# Changing a minibinder against a YozE SAM-like fold from Alkalibacterium

The binder covered a mostly helical surface of the target, a YozE SAM-like fold from Alkalibacterium. Aromatic and aliphatic side chains ran along this surface, interspersed with charged ones.

Target sequence: MEYIQWLEKQEYESSLKNMAKDIQMDYSFPHGKGFDEMLEYFKQSDVDPRIIYLFTWSYSVYLVELRKRVEQLEEEFIREIEEN

Starting minibinder, 94 residues: SARDRRLRKLLSEIERLLSDLLRDLKSLVKFFTDNKVSPSFVAFLASNSGDPYGVDVYRGDSTNVAKVIVTILRAIVKSLENKINKLERILRRR

The binder's first helix lay along the surface from target Glu80 at one end to target Phe35 at the other, with further contacts from its second and fourth helices and a loop. All structures and outcomes here were computed, and none was measured in an assay. Each mutant was made from the current lead, initially the starting design, and compared with it.

## Leu45Val

Leu45Val was predicted to be tolerated, with about the same affinity. In the binder's second helix, valine packed against target Trp57 as leucine had, suggesting that a shorter hydrophobic side chain sufficed. The change was not kept.

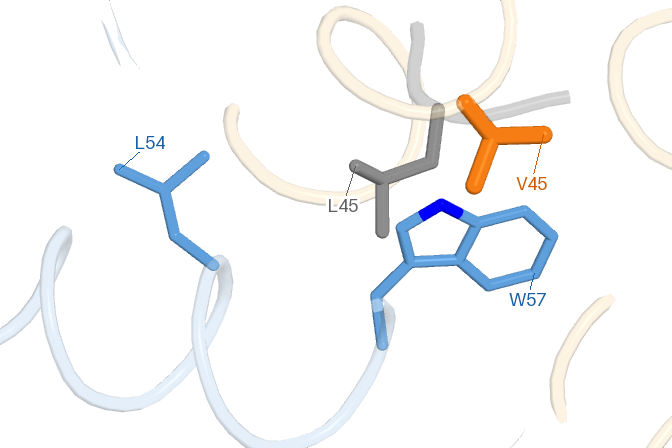
Leu45Val beside target Leu54 and Trp57, with the old side chain gray, the new one orange and target residues blue. Only one of the repeated predictions is pictured each time, with dashes for its possible hydrogen bonds; the discussion ignores those that don't recur across predictions.

## Glu13Asp, Arg23Gly and Ser27Thr

Predicted affinity was lower with Glu13Asp, Arg23Gly and Ser27Thr, all in the first helix. Glycine removed the salt bridge to target Glu37, and threonine touched target Phe35 and Asp36 but lacked serine's hydrogen bond to Asp36. Binder position 13 had no steady contact either way. Either lost bond, or glycine's poor helix propensity, could have contributed.

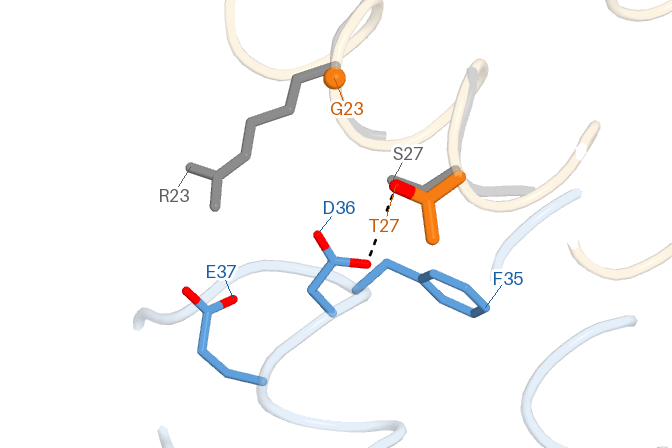
Ser27Thr and Arg23Gly with target Phe35, Asp36 and Glu37.

## Phe41His and Lys83Met

Phe41His with Lys83Met left predicted affinity essentially unchanged. Histidine gave up the second helix's packing on target Tyr53, while methionine, in the fourth helix, stayed against target Glu74 without lysine's salt bridge. The pose shifted, and binder Pro52 and Tyr53 lost their contacts. The contacts did not explain why these losses cost so little, and the lead stood.

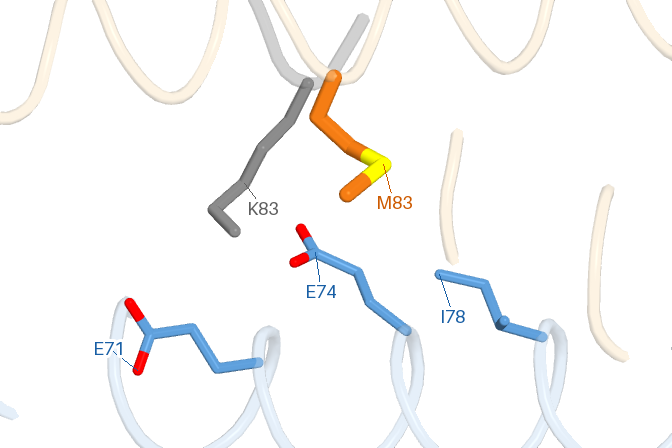
Lys83Met with target Glu71, Glu74 and Ile78.

## Leu11Arg and Leu28Phe

Leu11Arg and Leu28Phe together were predicted to destabilize the complex severely. Arginine only grazed target Phe77, on which leucine had packed. Further along the first helix, phenylalanine retained target Phe35, Thr56, Ser60 and Leu63 but lost Tyr59, and binder Phe32 left target Thr56. A charge beside an aromatic patch and a bulky ring at the interface were both plausible causes.

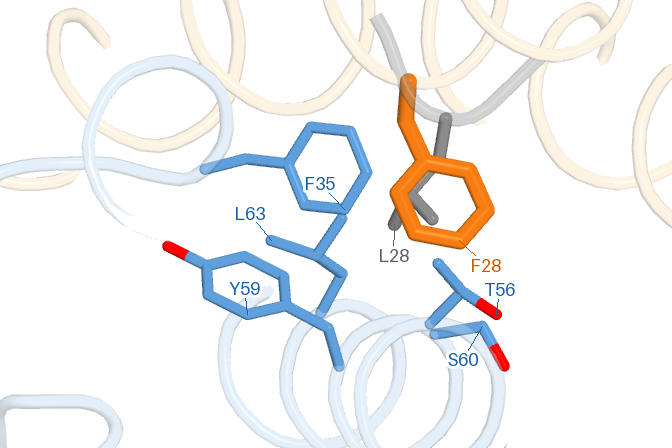
Leu28Phe among target Phe35, Thr56, Tyr59, Ser60 and Leu63.

## Ser27Ala, Phe31His and Gly54Ala

The combination of Ser27Ala, Phe31His and Gly54Ala was expected to reduce affinity. Alanine at 27 could not hydrogen-bond to target Asp36. Histidine kept target Phe35, Leu39 and Thr56 but lost Ile52, and its polar ring may have suited that hydrophobic patch less well. Binder loop position 54 had no steady contact before or after.

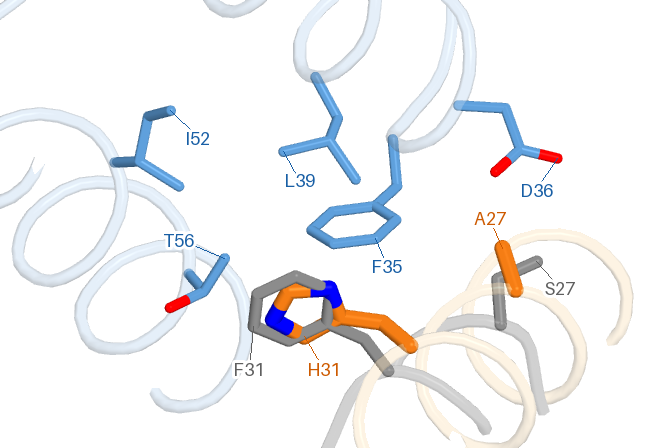
Phe31His and Ser27Ala with target Phe35, Asp36, Leu39, Ile52 and Thr56.

## Tyr53His

On its own, Tyr53His was predicted to be damaging. This binder loop tyrosine had hydrogen-bonded to target Ser60 and packed on Val64. Histidine did neither, perhaps for lack of reach, and neighboring binder Pro52 lost target Val61.

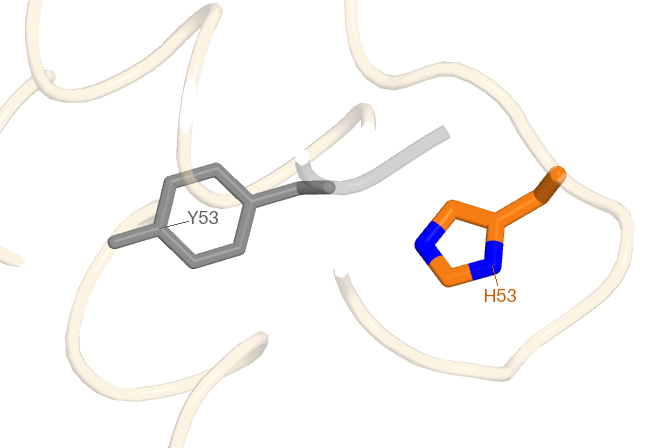
Tyr53His, with the old binder laid onto the new pose and no target residue close enough to draw.

## Val42Ile

Val42Ile was predicted to stabilize the complex and was carried into the current lead. Neither side chain at this second-helix position steadily touched the target, and binder Leu10 lost target Glu76, so contacts did not account for the gain. The extra carbon may have improved packing within the binder.

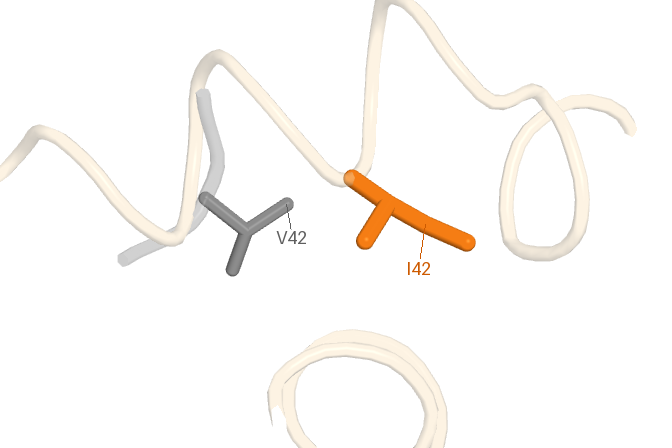
Val42Ile, with the old binder laid onto the new pose and no target residue near enough to show.

## Asn48Lys

Asn48Lys lowered predicted affinity. In the current lead, this second-helix asparagine had no steady partner. Lysine reached target Glu13 but formed no salt bridge. Although some packing appeared elsewhere, binder Tyr53 lost its hydrogen bond to target Ser60 and binder Ile14 left target Glu74, which may have outweighed the additions.

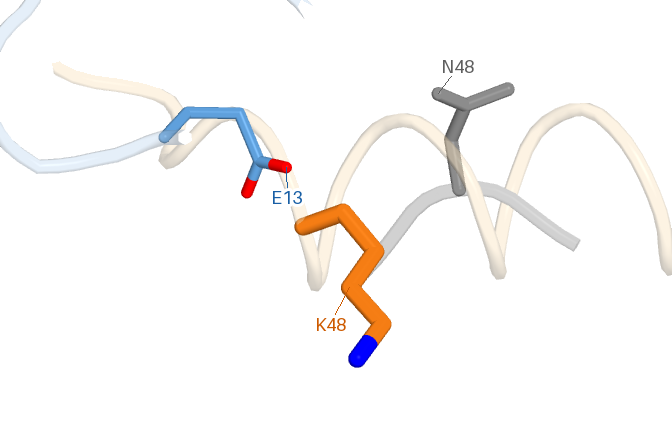
Asn48Lys near target Glu13, with the old binder laid onto the new pose.

## Arg6Gln, Leu11His and Leu25Met

Arg6Gln, Leu11His and Leu25Met, all in the first helix, were predicted to be tolerated, without displacing the lead. Arg6 had no steady contact in the current lead, and glutamine made none. Histidine still packed on target Phe77 and methionine on target Leu63, so preserved packing probably explained the neutral result.

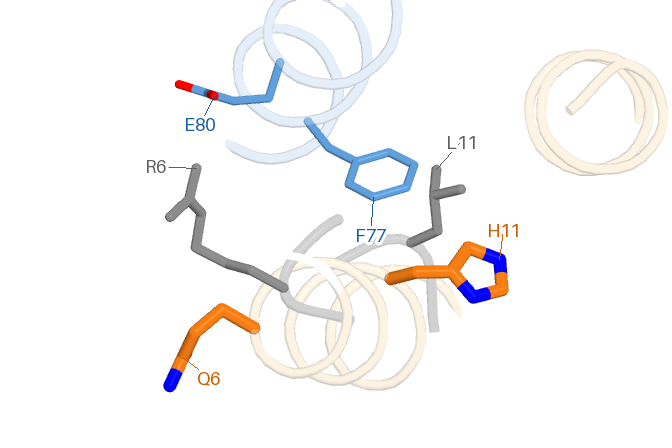
Leu11His and Arg6Gln with target Phe77 and Glu80.

## Leu10Thr, Ser27Glu and Ser40Asp

Leu10Thr, Ser27Glu and Ser40Asp were jointly predicted to destabilize the complex. Threonine stayed on target Phe77, and binder position 40 remained without a steady partner. Glutamate replaced serine's hydrogen bond to target Asp36 with a nearby negative charge, making repulsion a likely contributor.

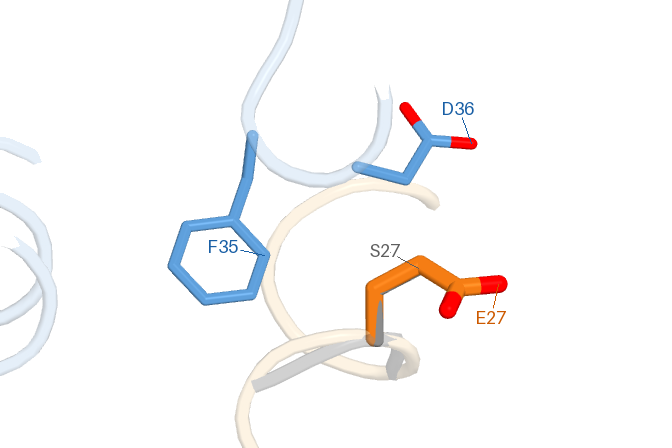
Ser27Glu beside target Phe35 and Asp36.

## Ser27Asp and Ile84Leu

Predicted affinity was far lower with Ser27Asp and Ile84Leu. Aspartate also lost the hydrogen bond and set a carboxylate against target Asp36, with less length than glutamate to turn it away. Position 84, in the binder's fourth helix, had no steady target contact in either form. Repulsion was the likelier cause, though an effect within the binder remained possible.

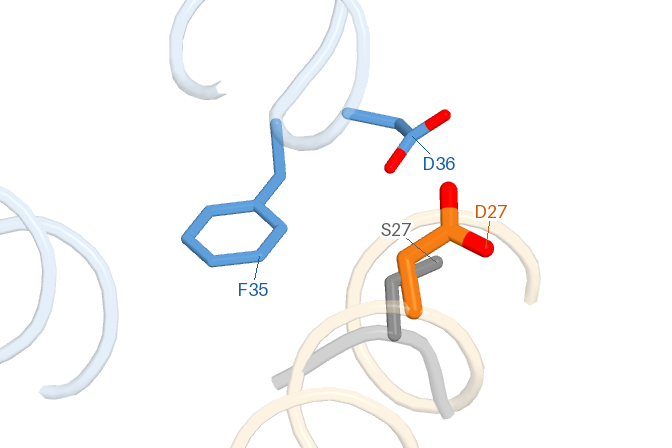
Ser27Asp beside target Phe35 and Asp36.

## Lys83Tyr

The single change Lys83Tyr was expected to reduce affinity. Tyrosine packed on target Glu74 but could not form the salt bridge. Methionine had lost that bridge too, in a tolerated mutant with a second change and a shifted pose, so the rigid ring may have mattered along with the missing charge.

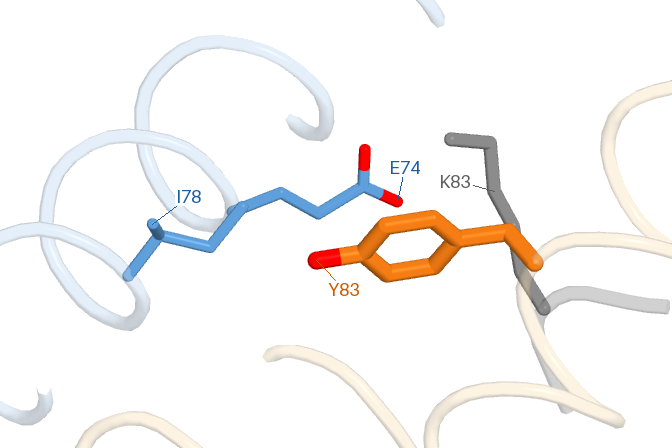
Lys83Tyr with target Glu74 and Ile78.

## Phe32Leu and Tyr53Gln

Pairing Phe32Leu with Tyr53Gln was predicted to be damaging. Leucine, in the first helix, scarcely reached target Thr56, where phenylalanine had packed. Glutamine lost target Ser60 and Val64, and binder Pro52 again left target Val61. The resemblance to Tyr53His suggested that the loop change contributed.

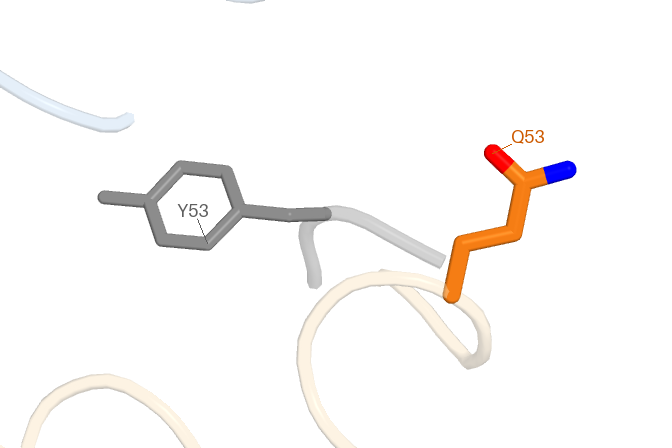
Tyr53Gln, with the old binder laid onto the new pose and no target residue within drawing range.

## Leu17Phe and Asp24Ile

Leu17Phe with Asp24Ile was expected to reduce affinity sharply. The mutant could not be placed reliably on the target, leaving its contacts unknown. In the lead's first helix, Leu17 had only brushed target Val70, whereas Asp24 had hydrogen-bonded to target Tyr59 and the backbone of Phe35. Isoleucine's side chain could make neither bond, but the added ring might also have been responsible.

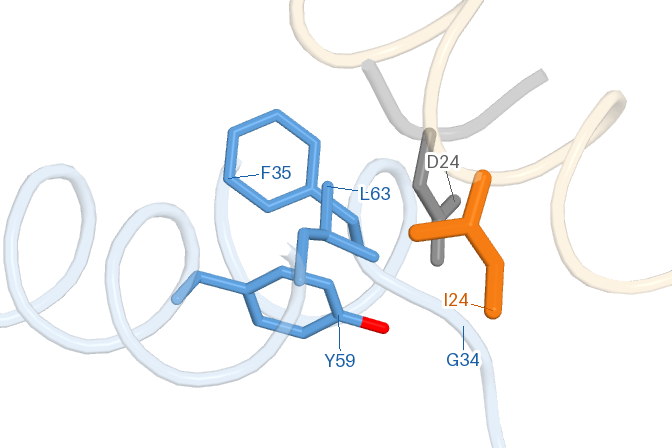
Asp24Ile with target Gly34, Phe35, Tyr59 and Leu63.

## Leu11Ile, Leu21Tyr and Phe41Leu

Leu11Ile, Leu21Tyr and Phe41Leu gave a lower predicted affinity. Isoleucine made only marginal contact with target Phe77, while leucine at 41 held on to target Tyr53. Midway along the first helix, Leu21 had nestled among target Leu63, Leu66 and Arg67. Tyrosine kept only Leu66, suggesting that it was too large for the site.

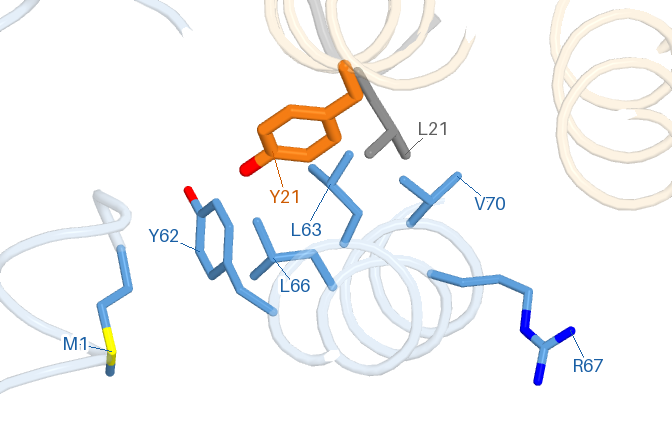
Leu21Tyr with nearby target residues, including Leu63, Leu66, Arg67 and Val70.

## Val37Leu and Leu80Gln

Val37Leu and Leu80Gln were predicted to be advantageous, and both joined the current lead. Binder loop position 37 had no steady contact with either side chain. In the fourth helix, glutamine packed on target Arg67, which leucine had hardly reached, and a polar amide plausibly suited that charged neighborhood. Binder Glu13 also gained a salt bridge to target Arg69. Neither change could be credited alone.

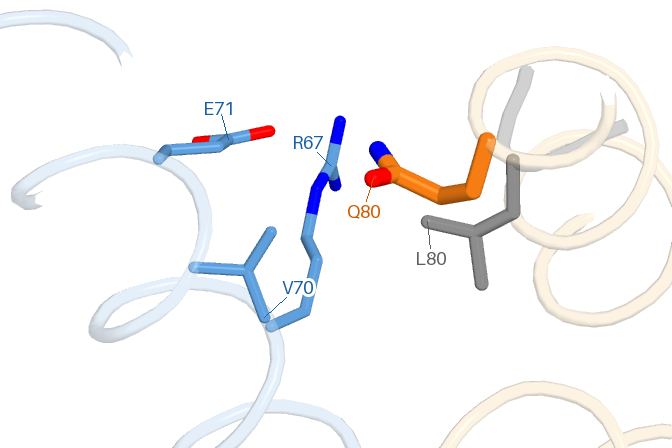
Leu80Gln with target Arg67, Val70 and Glu71.

## Leu17Phe, Phe41Ala and Leu45Ala

Leu17Phe, Phe41Ala and Leu45Ala were predicted to be highly damaging. Position 17 moved from target Val70 to Leu73, and binder Glu13 lost its bridge to target Arg69. The alanines removed the second helix's packing on target Tyr53 and Trp57. Since losing the Tyr53 contact had once been tolerated, the combined loss or the ring at 17 seemed the more probable cause.

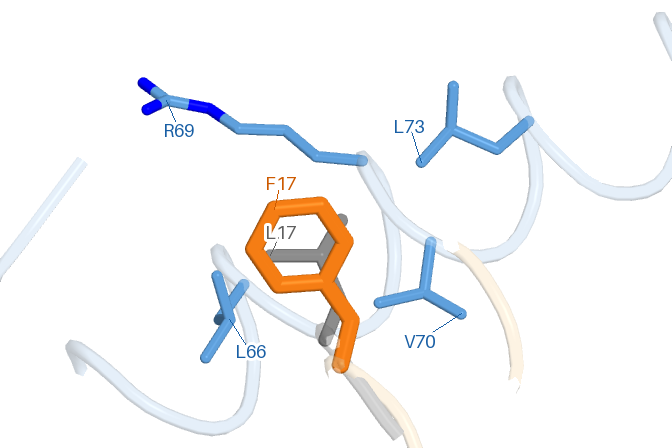
Leu17Phe with target Leu66, Arg69, Val70 and Leu73.

## Arg3Gln, Leu25Ala and Leu28Ile

Arg3Gln, Leu25Ala and Leu28Ile were expected to enhance affinity, and all were kept. Glutamine retained a hydrogen bond to the backbone of target Glu80, lost those to Ile81 and Glu83, and packed on Asn84. Alanine largely withdrew from target Leu63. Isoleucine stayed on target Phe35 and traded Thr56 and Ser60 for Tyr59. Binder Leu17 gained target Leu66 and binder Asp24 gained target Gly34, so the first helix may have seated better, though no change was isolated.

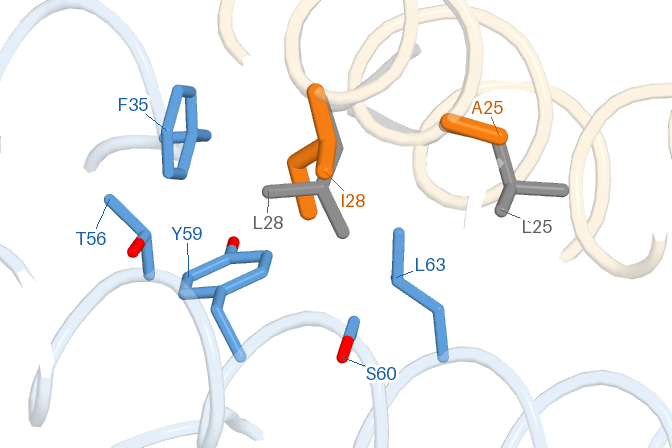
Leu28Ile and Leu25Ala with target Phe35, Thr56, Tyr59, Ser60 and Leu63.

## The final design

The best design carried Arg3Gln, Leu25Ala, Leu28Ile, Val37Leu, Val42Ile and Leu80Gln. Its predicted affinity was far higher than at the start, and its interface was modelled with confidence.

Final sequence: SAQDRRLRKLLSEIERLLSDLLRDAKSIVKFFTDNKLSPSFIAFLASNSGDPYGVDVYRGDSTNVAKVIVTILRAIVKSQENKINKLERILRRR

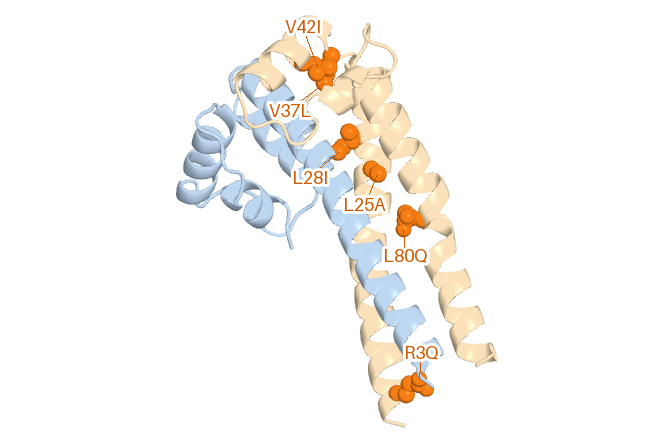
The final complex, with the target pale blue, the binder pale orange and side chains that differ from the start as orange spheres.

## What this target wants from a binder

The predictions favored a continuous hydrophobic face on the first helix. Binder Leu7, Leu10, Ile14, Leu17, Leu18 and Leu21 covered the target from Ile81 and Phe77 through Leu73 and Val70 to Leu63. Binder Ile28, Phe31 and Phe32 covered the patch around target Phe35, Leu39, Thr56 and Tyr59. Hydrophobic residues at binder 37, 41 and 45 met target Tyr53, while binder Ile90 and Leu91 closed over target Phe77.

Among polar side chains, the predictions favored binder Asp24 for target Tyr59 and the Phe35 backbone, Ser27 for target Asp36, Gln80 for target Arg67 and Glu71, and Lys83 for target Glu74. Tyrosine fared better than histidine or glutamine at binder 53, although it had no steady contact in the final model. Isoleucine at 42 showed that a position away from the interface could also matter.

The predictions argued against replacing binder Ser27, particularly with an acid, against aromatic rings at 17, 21, 28 or 83, against lysine at 48, and against trimming both 41 and 45 to alanine. Apart from Asn48Lys and Lys83Tyr, these warnings rested on mutants with several changes and were correspondingly less certain.